Client: The target is acyl-homoserine-lactone synthase from Rhodobacterales.

Target sequence: MELHTFTFIEQSFHGDCFPGYLRLRKRHFVDQLGWELSHDGCHEMDQYDHPLSIYSIVMEEGRVVGGARALPCNADWCGWSYMLGDAARGKIDAIPPDLMSNYPTSGRTWECTRLVLDDTRLNADERQTALKLVVHGLCRVARASGCEEMLSLSPTVFGRLLKRFGYDCQAYGRRYVGVEDGRLYGPFRMTCDPSVNLGLVERSNGDEVSSRRLLTRLVGQAA

Starting binder: MLKDYERLFDKLAKKFGNKKGYKKIKKLIRKMDEVGPDDEEAIEKIIEEFEEIIKEMKEEKKK

In silico complex, binder last:
Amino acid sequence: MELHTFTFIEQSFHGDCFPGYLRLRKRHFVDQLGWELSHDGCHEMDQYDHPLSIYSIVMEEGRVVGGARALPCNADWCGWSYMLGDAARGKIDAIPPDLMSNYPTSGRTWECTRLVLDDTRLNADERQTALKLVVHGLCRVARASGCEEMLSLSPTVFGRLLKRFGYDCQAYGRRYVGVEDGRLYGPFRMTCDPSVNLGLVERSNGDEVSSRRLLTRLVGQAA
Amino acid sequence: MLKDYERLFDKLAKKFGNKKGYKKIKKLIRKMDEVGPDDEEAIEKIIEEFEEIIKEMKEEKKK
């Protein structure tokens, strides 16, 4: 497995990683889960795919087998910040605006979204390895930019899974039933710690490819 | 490559109402697609253009 980490504008140096990730997102979130998202029949993309976002994507034999997106909670691109925060401002109908008592507004917290793994190419052990690589890539990039904590809105069963895998993942705020798929969702927080599962990550990652020039110049200090 | 999803990118630009910013970013992605990963001077110039766009959009928002 080969881990790629890059910003939106630097996707050009990572071959098919970004388009392949958009195709995997379309298959998973649109075709399998039935979410009503923007797509072109092959690729799923939204307003949080913009220059202040970073990507952690795993390649296997020239194909994307997993990935996720993250951005700092102080991001602002064309009026869009981060998904949970924008929901609190009433900008996202599908997400309740009152899930947390405190919505982060600094780069010390980053939001992780669109986590997806390829269940057609990877067995269960390989999916666990790919997940740990993806999370490591997000944490490594975010930590280098001053991130202390990762935030996500996830199915509650996924939060328990991350805890079993050694992540300090804690439920935060209230839960709700998703209108599009009927699953139980809630906010989760965990420490941004690239040392978790590092032994497995180092044994499993053939070559790491990282492009972070723009991130270090745009995403600054905690405000 | 941008050409793989360009039509979707243009659709999103219309939907979210800031066509000027998205048009400028699309141009920068094209430039980056044409530059080799070893051409550090060209890459640095593209990054500087992006920083200028961010600054312009912040100033435009204050008007």

Consultant: All structures and binding outcomes here are computed predictions, not laboratory measurements.

Client: The first mutant is F9K+L12W+F50V. On the target, F9 touches F8 and M45, L12 touches M45 and D46, and F50 touches P51 and L218. What happens?

Consultant: It is predicted to bind far worse than the start, which remains the incumbent. W12 hydrogen-bonds to the target's D46 backbone, but K9 keeps only target M45, and V50 shifts to target I9. Removing two phenylalanines probably costs substantial nonpolar packing.

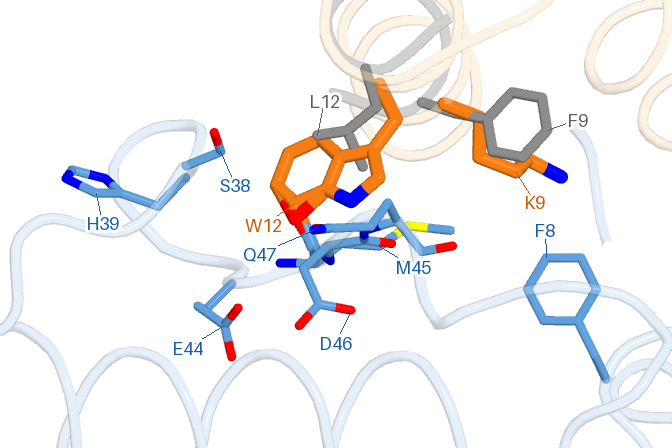
L12W and F9K, with old side chains gray and new ones orange, beside target F8, M45 and D46 in blue. Only one of the repeated predictions is pictured each time, with dashes for its possible hydrogen bonds; the discussion ignores those that don't recur across predictions.

Client: And L12Y+G21I+D33N? L12 rests on target M45 and D46, G21 grazes target W77, and D33 hydrogen-bonds to target S12.

Consultant: Predicted binding is essentially unchanged. Y12 hydrogen-bonds to the target's M45 backbone and I21 leans on W77, while N33 touches S12 without hydrogen bonding. Gains and losses may cancel.

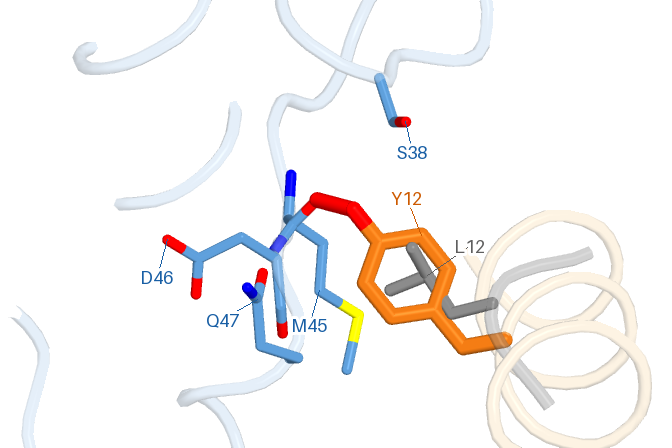
L12Y among target S38, M45, D46 and Q47.

Client: What about K15F+P37M+I53V? K15 hydrogen-bonds to target S38, P37 lies against target F13, and I53 only brushes target W77.

Consultant: This is predicted to be severely damaging. No reliable bound arrangement emerges, so contacts cannot explain the loss.

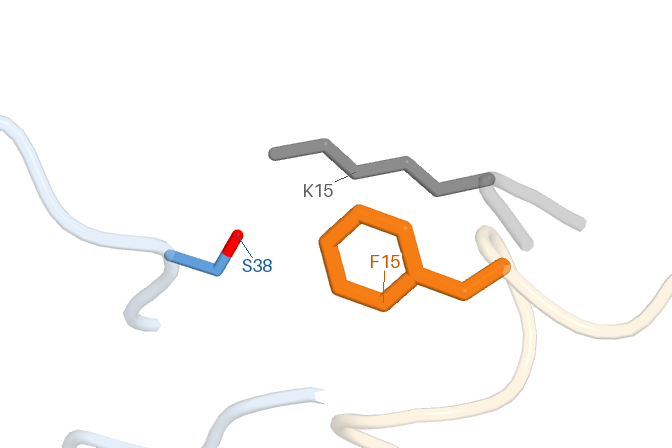
K15F near target S38, with the mutant laid onto the incumbent's pose.

Client: Next is N18I+I29Y+I47W. The original residues touch target C78, F8 and R217, respectively.

Consultant: The combination is predicted to be tolerated, without gain. I18 keeps C78, and Y29 moves to target I9, Q11 and S12. W47 spreads across target T7, I9, L214 and L218 and hydrogen-bonds to E10. There seems to be room for large rings here, though a broader footprint need not help.

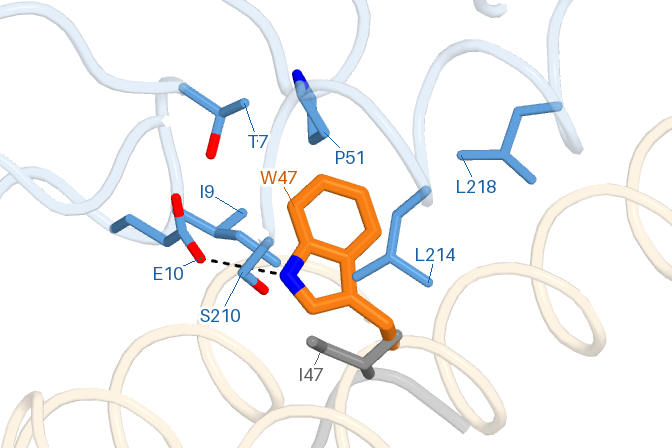
I47W beside target I9, E10, L214 and L218.

Client: How does L8F+N18R+I43F fare? L8, in helix 1, lies along target S38 to D40 and H43 to M45. N18 touches target C78, and I43 target F13.

Consultant: It is computed to be unfavorable. The new phenylalanine at position 8 keeps the same partners and F43 adds target R213, but R18 nearly leaves C78. Binder D4 and L12 also lose contacts, so the larger ring may displace helix 1.

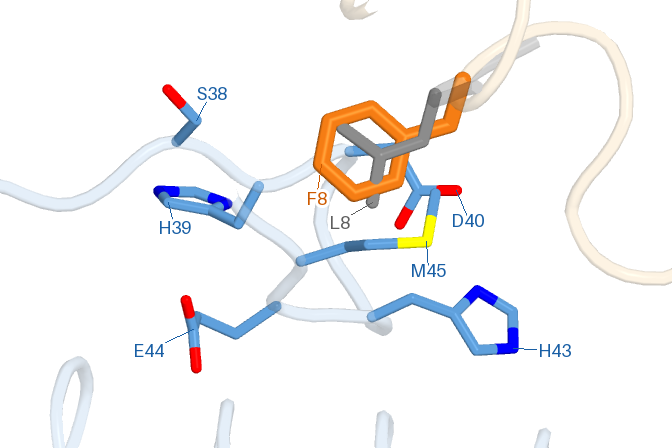
L8F against target H39, D40, H43 and M45.

Client: Consider F9I+L12Y+V35I. F9 contacts target F8 and M45, L12 contacts target M45 and D46, and V35 hardly reaches target F13.

Consultant: Predicted binding is reduced. Y12 again bonds to the M45 backbone and I35 meets F13, but isoleucine at position 9 retains only M45. Since L12Y appears in a tolerated mutant, losing the F9 ring is a plausible cause.

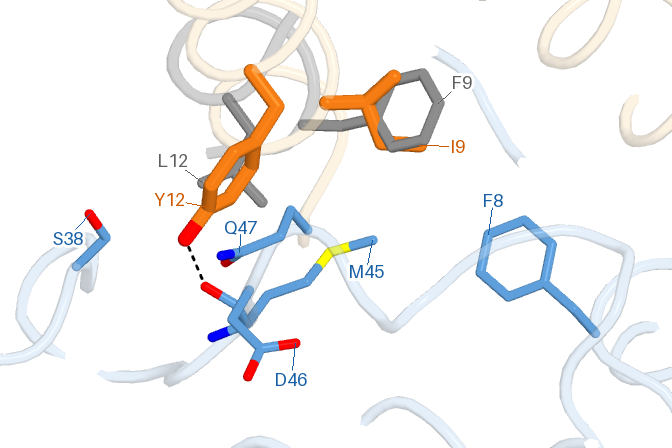
L12Y and F9I near target F8, M45 and D46.

Client: What of F16N+N18F+E51D? F16 sits on target Q47 and W80, N18 touches target C78, and E51 forms a salt bridge with target R217.

Consultant: It is computed to be roughly neutral. N16 hydrogen-bonds to W80, the new ring at position 18 covers target W77 and C78, and D51 preserves the bridge. One aromatic contact may compensate for the other.

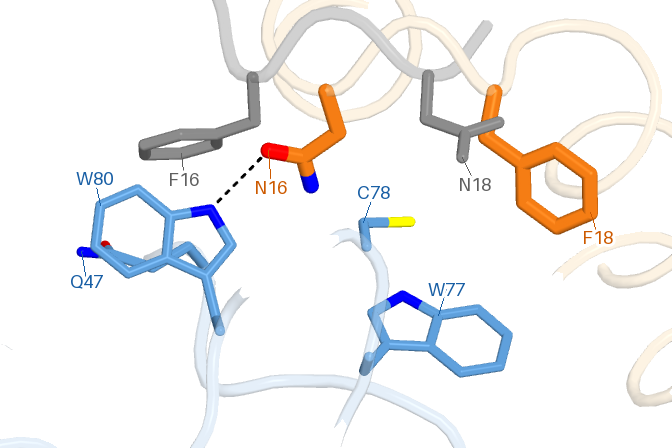
F16N and N18F with target Q47, W77, C78 and W80.

Client: And F16W+I47N+M57D? F16 meets target Q47 and W80. In helix 3, I47 touches target R217 and M57 touches target W77.

Consultant: This is predicted to improve binding and becomes the incumbent. W16 adds target D46 and a backbone hydrogen bond with W80. N47 meets target L214, and D57 bonds to the target's C78 backbone despite the like charge of nearby target D76. Tryptophan may fill the space between target loops better, although no mutation is isolated.

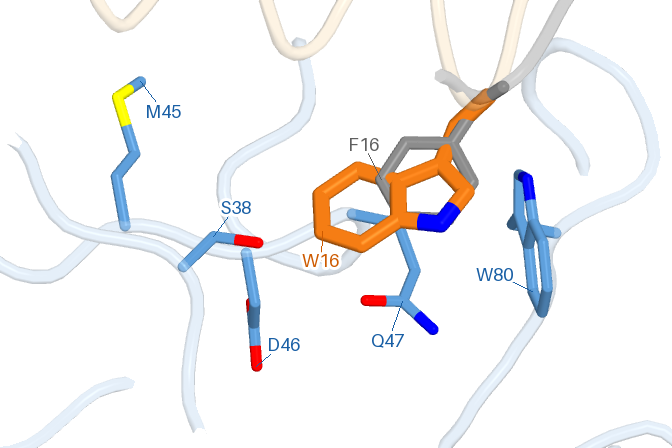
F16W among target D46, Q47 and W80.

Client: On that background, what does Y5S+D33F+E44D do? Y5 hydrogen-bonds to target Q11 and contacts target F18, P19, L22, H43 and M45. D33 bonds to target S12, and E44 pairs with target R217.

Consultant: It is predicted to impair binding. S5 retains only the Q11 bond, F33 rests on S12 with a backbone hydrogen bond, and D44 loses the salt bridge. Serine probably cannot replace the tyrosine's broad packing.

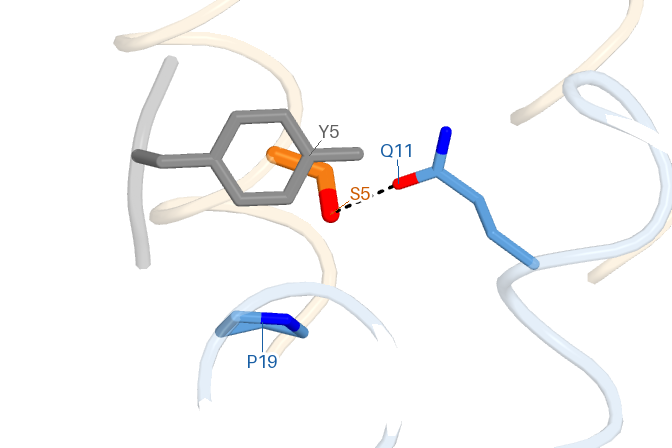
Y5S near target Q11 and P19, with the old binder laid onto the new pose.

Client: Next comes L8P+G17L+I43V. L8 touches target H39, D40, H43 and M45, G17 skims target C78, and I43 contacts target F13.

Consultant: Predicted binding is sharply reduced. L17 reaches C78 and V43 keeps F13, but P8 now sits against target L22 and H43, and binder Y5 loses its bond to target Q11. Proline lacks the backbone hydrogen a helix needs and likely distorts helix 1.

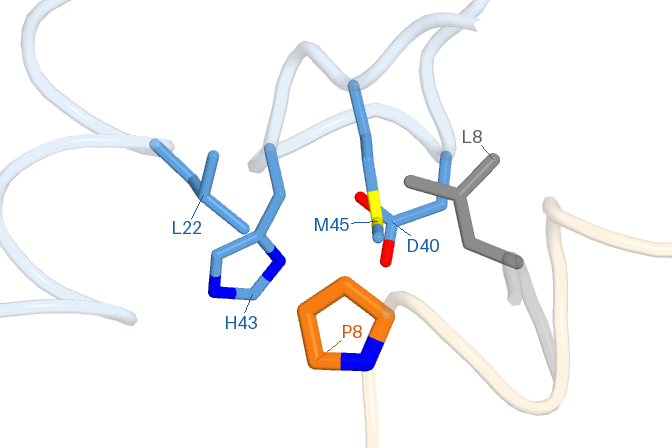
L8P near target L22, D40, H43 and M45, with the old binder laid onto the new pose.

Client: What about F9L+Y22I+I25L? F9 touches target F8 and M45. In helix 2, Y22 hydrogen-bonds to target W77 and touches C78, while I25 contacts target F8, I9, P51 and W77.

Consultant: The mutant is predicted to bind worse. L9 and I22 scarcely reach the target, and L25 keeps only F8 and P51. Thinner packing at all three sites is the likely reason.

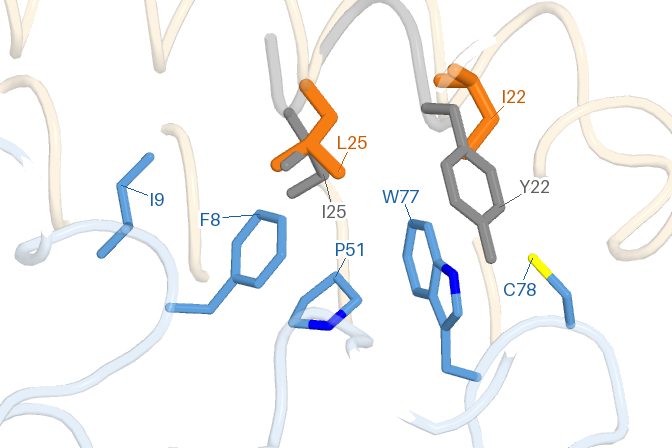
I25L and Y22I facing target F8, P51, W77 and C78.

Client: And I29E+I53F+D57S? I29 touches target F8 and has a backbone hydrogen bond with target S12. I53 and D57 touch target W77, and D57 bonds to target C78.

Consultant: That is computed to be strongly unfavorable. E29 turns to target Q11, F53 stays on W77, and S57 has no consistent partner. Placing a charge by the nonpolar F8 may be costly, since tyrosine also leaves F8 yet appears in a tolerated mutant.

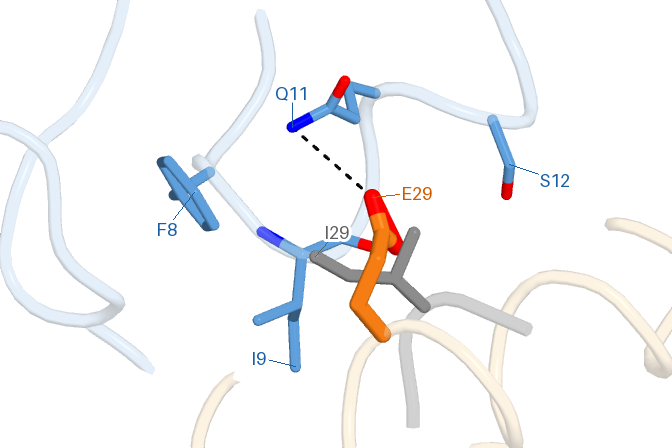
I29E beside target F8, I9, Q11 and S12.

Client: How about P37I+F50Y+K61Q? P37 touches target F13, F50 sits on target I9, P51 and L218, and K61 forms a salt bridge with target D76.

Consultant: It is predicted to bind about equally well. I37 and Y50 keep those partners, Y50 adds a hydrogen bond to the P51 backbone, and Q61 trades the bridge for contact with target C78. Retaining a ring at position 50 probably preserves the fit.

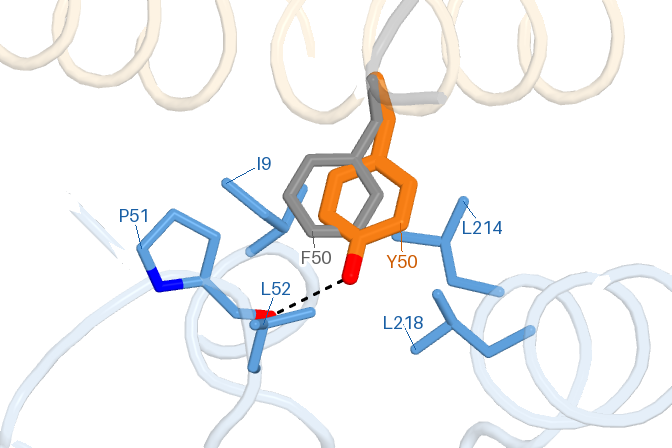
F50Y against target I9, P51 and L218.

Client: Then K15E+G21F+D57S? K15 and G21 only graze target S38 and W77, respectively. D57 touches W77 and bonds to the target's C78 backbone.

Consultant: These are predicted to be tolerated, and the incumbent stays. E15 remains peripheral, F21 covers W77 and C78, and S57 touches only W77. The D57 bond is apparently dispensable or offset by the new ring, so D57S alone seems unlikely to explain the earlier large loss.

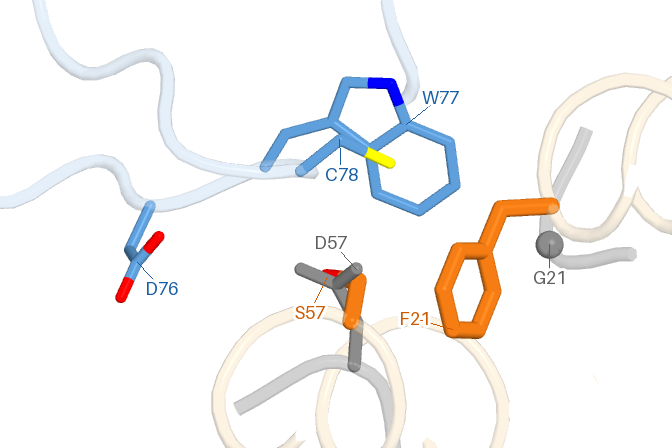
D57S and G21F near target D76, W77 and C78.

Client: What happens with M1F+Y22H+I43R? M1 brushes target G15 and P19, Y22 engages target W77 and C78, and I43 touches target F13.

Consultant: Predicted binding stays about level. F1 reaches target S12, H22 nearly loses W77, and R43 keeps F13 while forming a salt bridge with target E10. The additions may balance the tyrosine's loss.

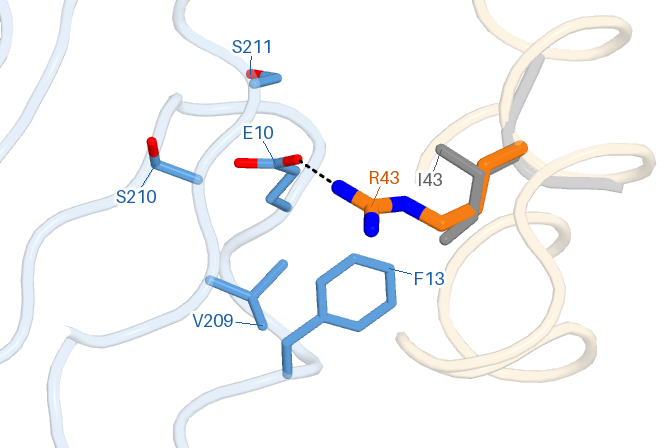
I43R beside target E10 and F13.

Client: And L8A+L12V+P37K? L8 contacts target H39, D40, H43 and M45, L12 contacts target M45 and D46, and P37 contacts target F13.

Consultant: This is predicted to be advantageous and becomes the incumbent. V12 and K37 keep those partners, while A8 makes a backbone hydrogen bond with D40. Binder D4, R7 and K11 gain contacts with target H43, D40 and H39, respectively. Smaller side chains may let helix 1 settle closer to this loop, though the credit belongs to the set.

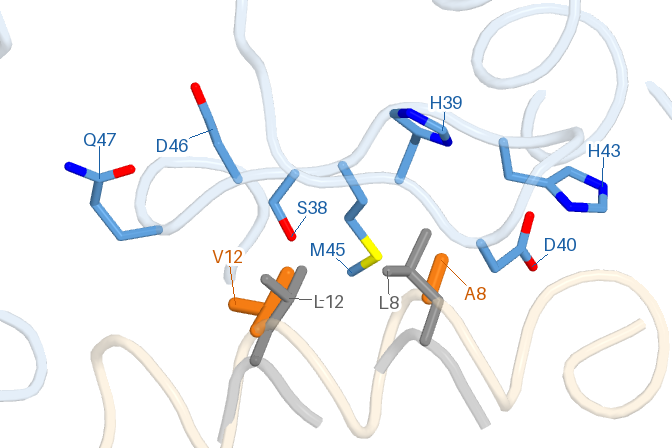
L8A and L12V along target H39, D40, H43, M45 and D46.

Client: From there, what about D4S+V12Y+K58R? D4 touches target P19, has a backbone bond with target H43 and lies near target D16. V12 contacts target M45 and D46, and K58 skims target D76 and L218.

Consultant: It is predicted to be damaging. Yet S4 keeps P19 and H43, Y12 bonds to the backbone of target D46, Q47 and Y48, and R58 bonds to that of L218. Binder W16 loses D46 and its bond with target W80, so tyrosine may crowd it in this background.

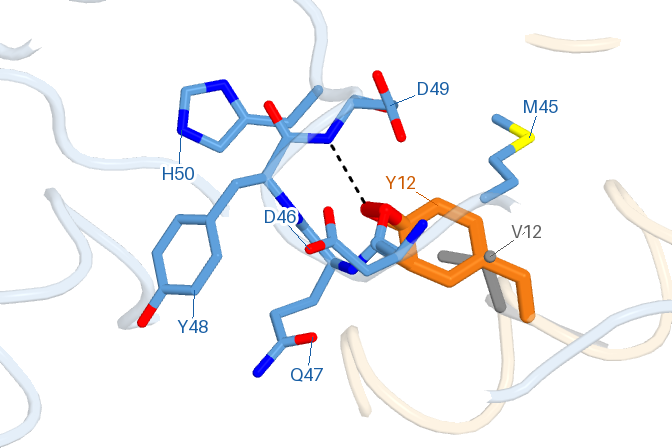
V12Y beside target M45, D46, Q47 and Y48.

Client: How does G17L+D33S+N47M fare? G17 grazes target C78, D33 hydrogen-bonds to target S12, and N47 touches target L214.

Consultant: It is computed to be unfavorable. L17 meets C78 and M47 adds target R217 and L218, but S33 almost leaves S12, and binder Y22 loses its bond to target W77. Tolerated mutants lose such bonds too, so replacing the flexible loop glycine may contribute.

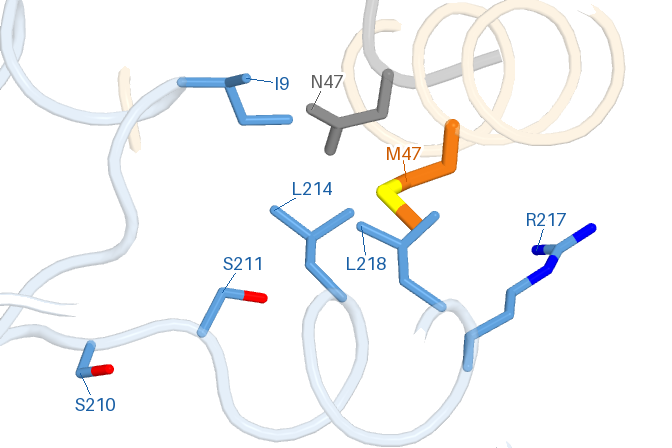
N47M facing target L214, R217 and L218.

Client: Which design is best overall?

Consultant: The one carrying F16W+I47N+M57D and L8A+L12V+P37K, which is predicted to bind far better than the start, with a confidently modelled interface.

Final binder: MLKDYERAFDKVAKKWGNKKGYKKIKKLIRKMDEVGKDDEEAIEKINEEFEEIIKEDKEEKKK

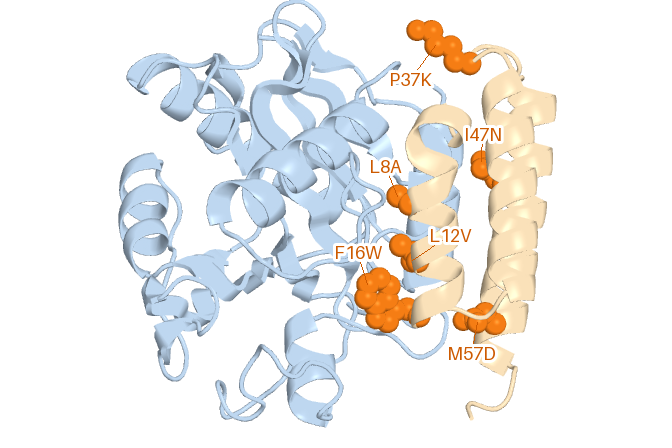
The final complex, with the target pale blue, the binder pale orange and side chains differing from the start as orange spheres.

Client: What does this target want from a binder?

Consultant: The predictions favor a first helix combining large and small side chains: Y5 across the target's P19, H43 and M45 patch, F9 against M45, small residues at 8 and 12 along the target's H39 to D46 loop, and W16 between target Q47 and W80.

Elsewhere they favor nonpolar I25 and I29 facing target P51, W77 and F8, and phenylalanine or tyrosine at 50. Binder D33 and E51 supply polar links to target S12 and R217, while positions 21, 37 and 47 appear permissive.

They disfavor sets that put proline at 8, glutamate at 29 or leucine at 17, or remove the ring at 5, 9 or 50, as well as K15F+P37M+I53V. Because every mutant combines mutations, each single-position preference remains an inference.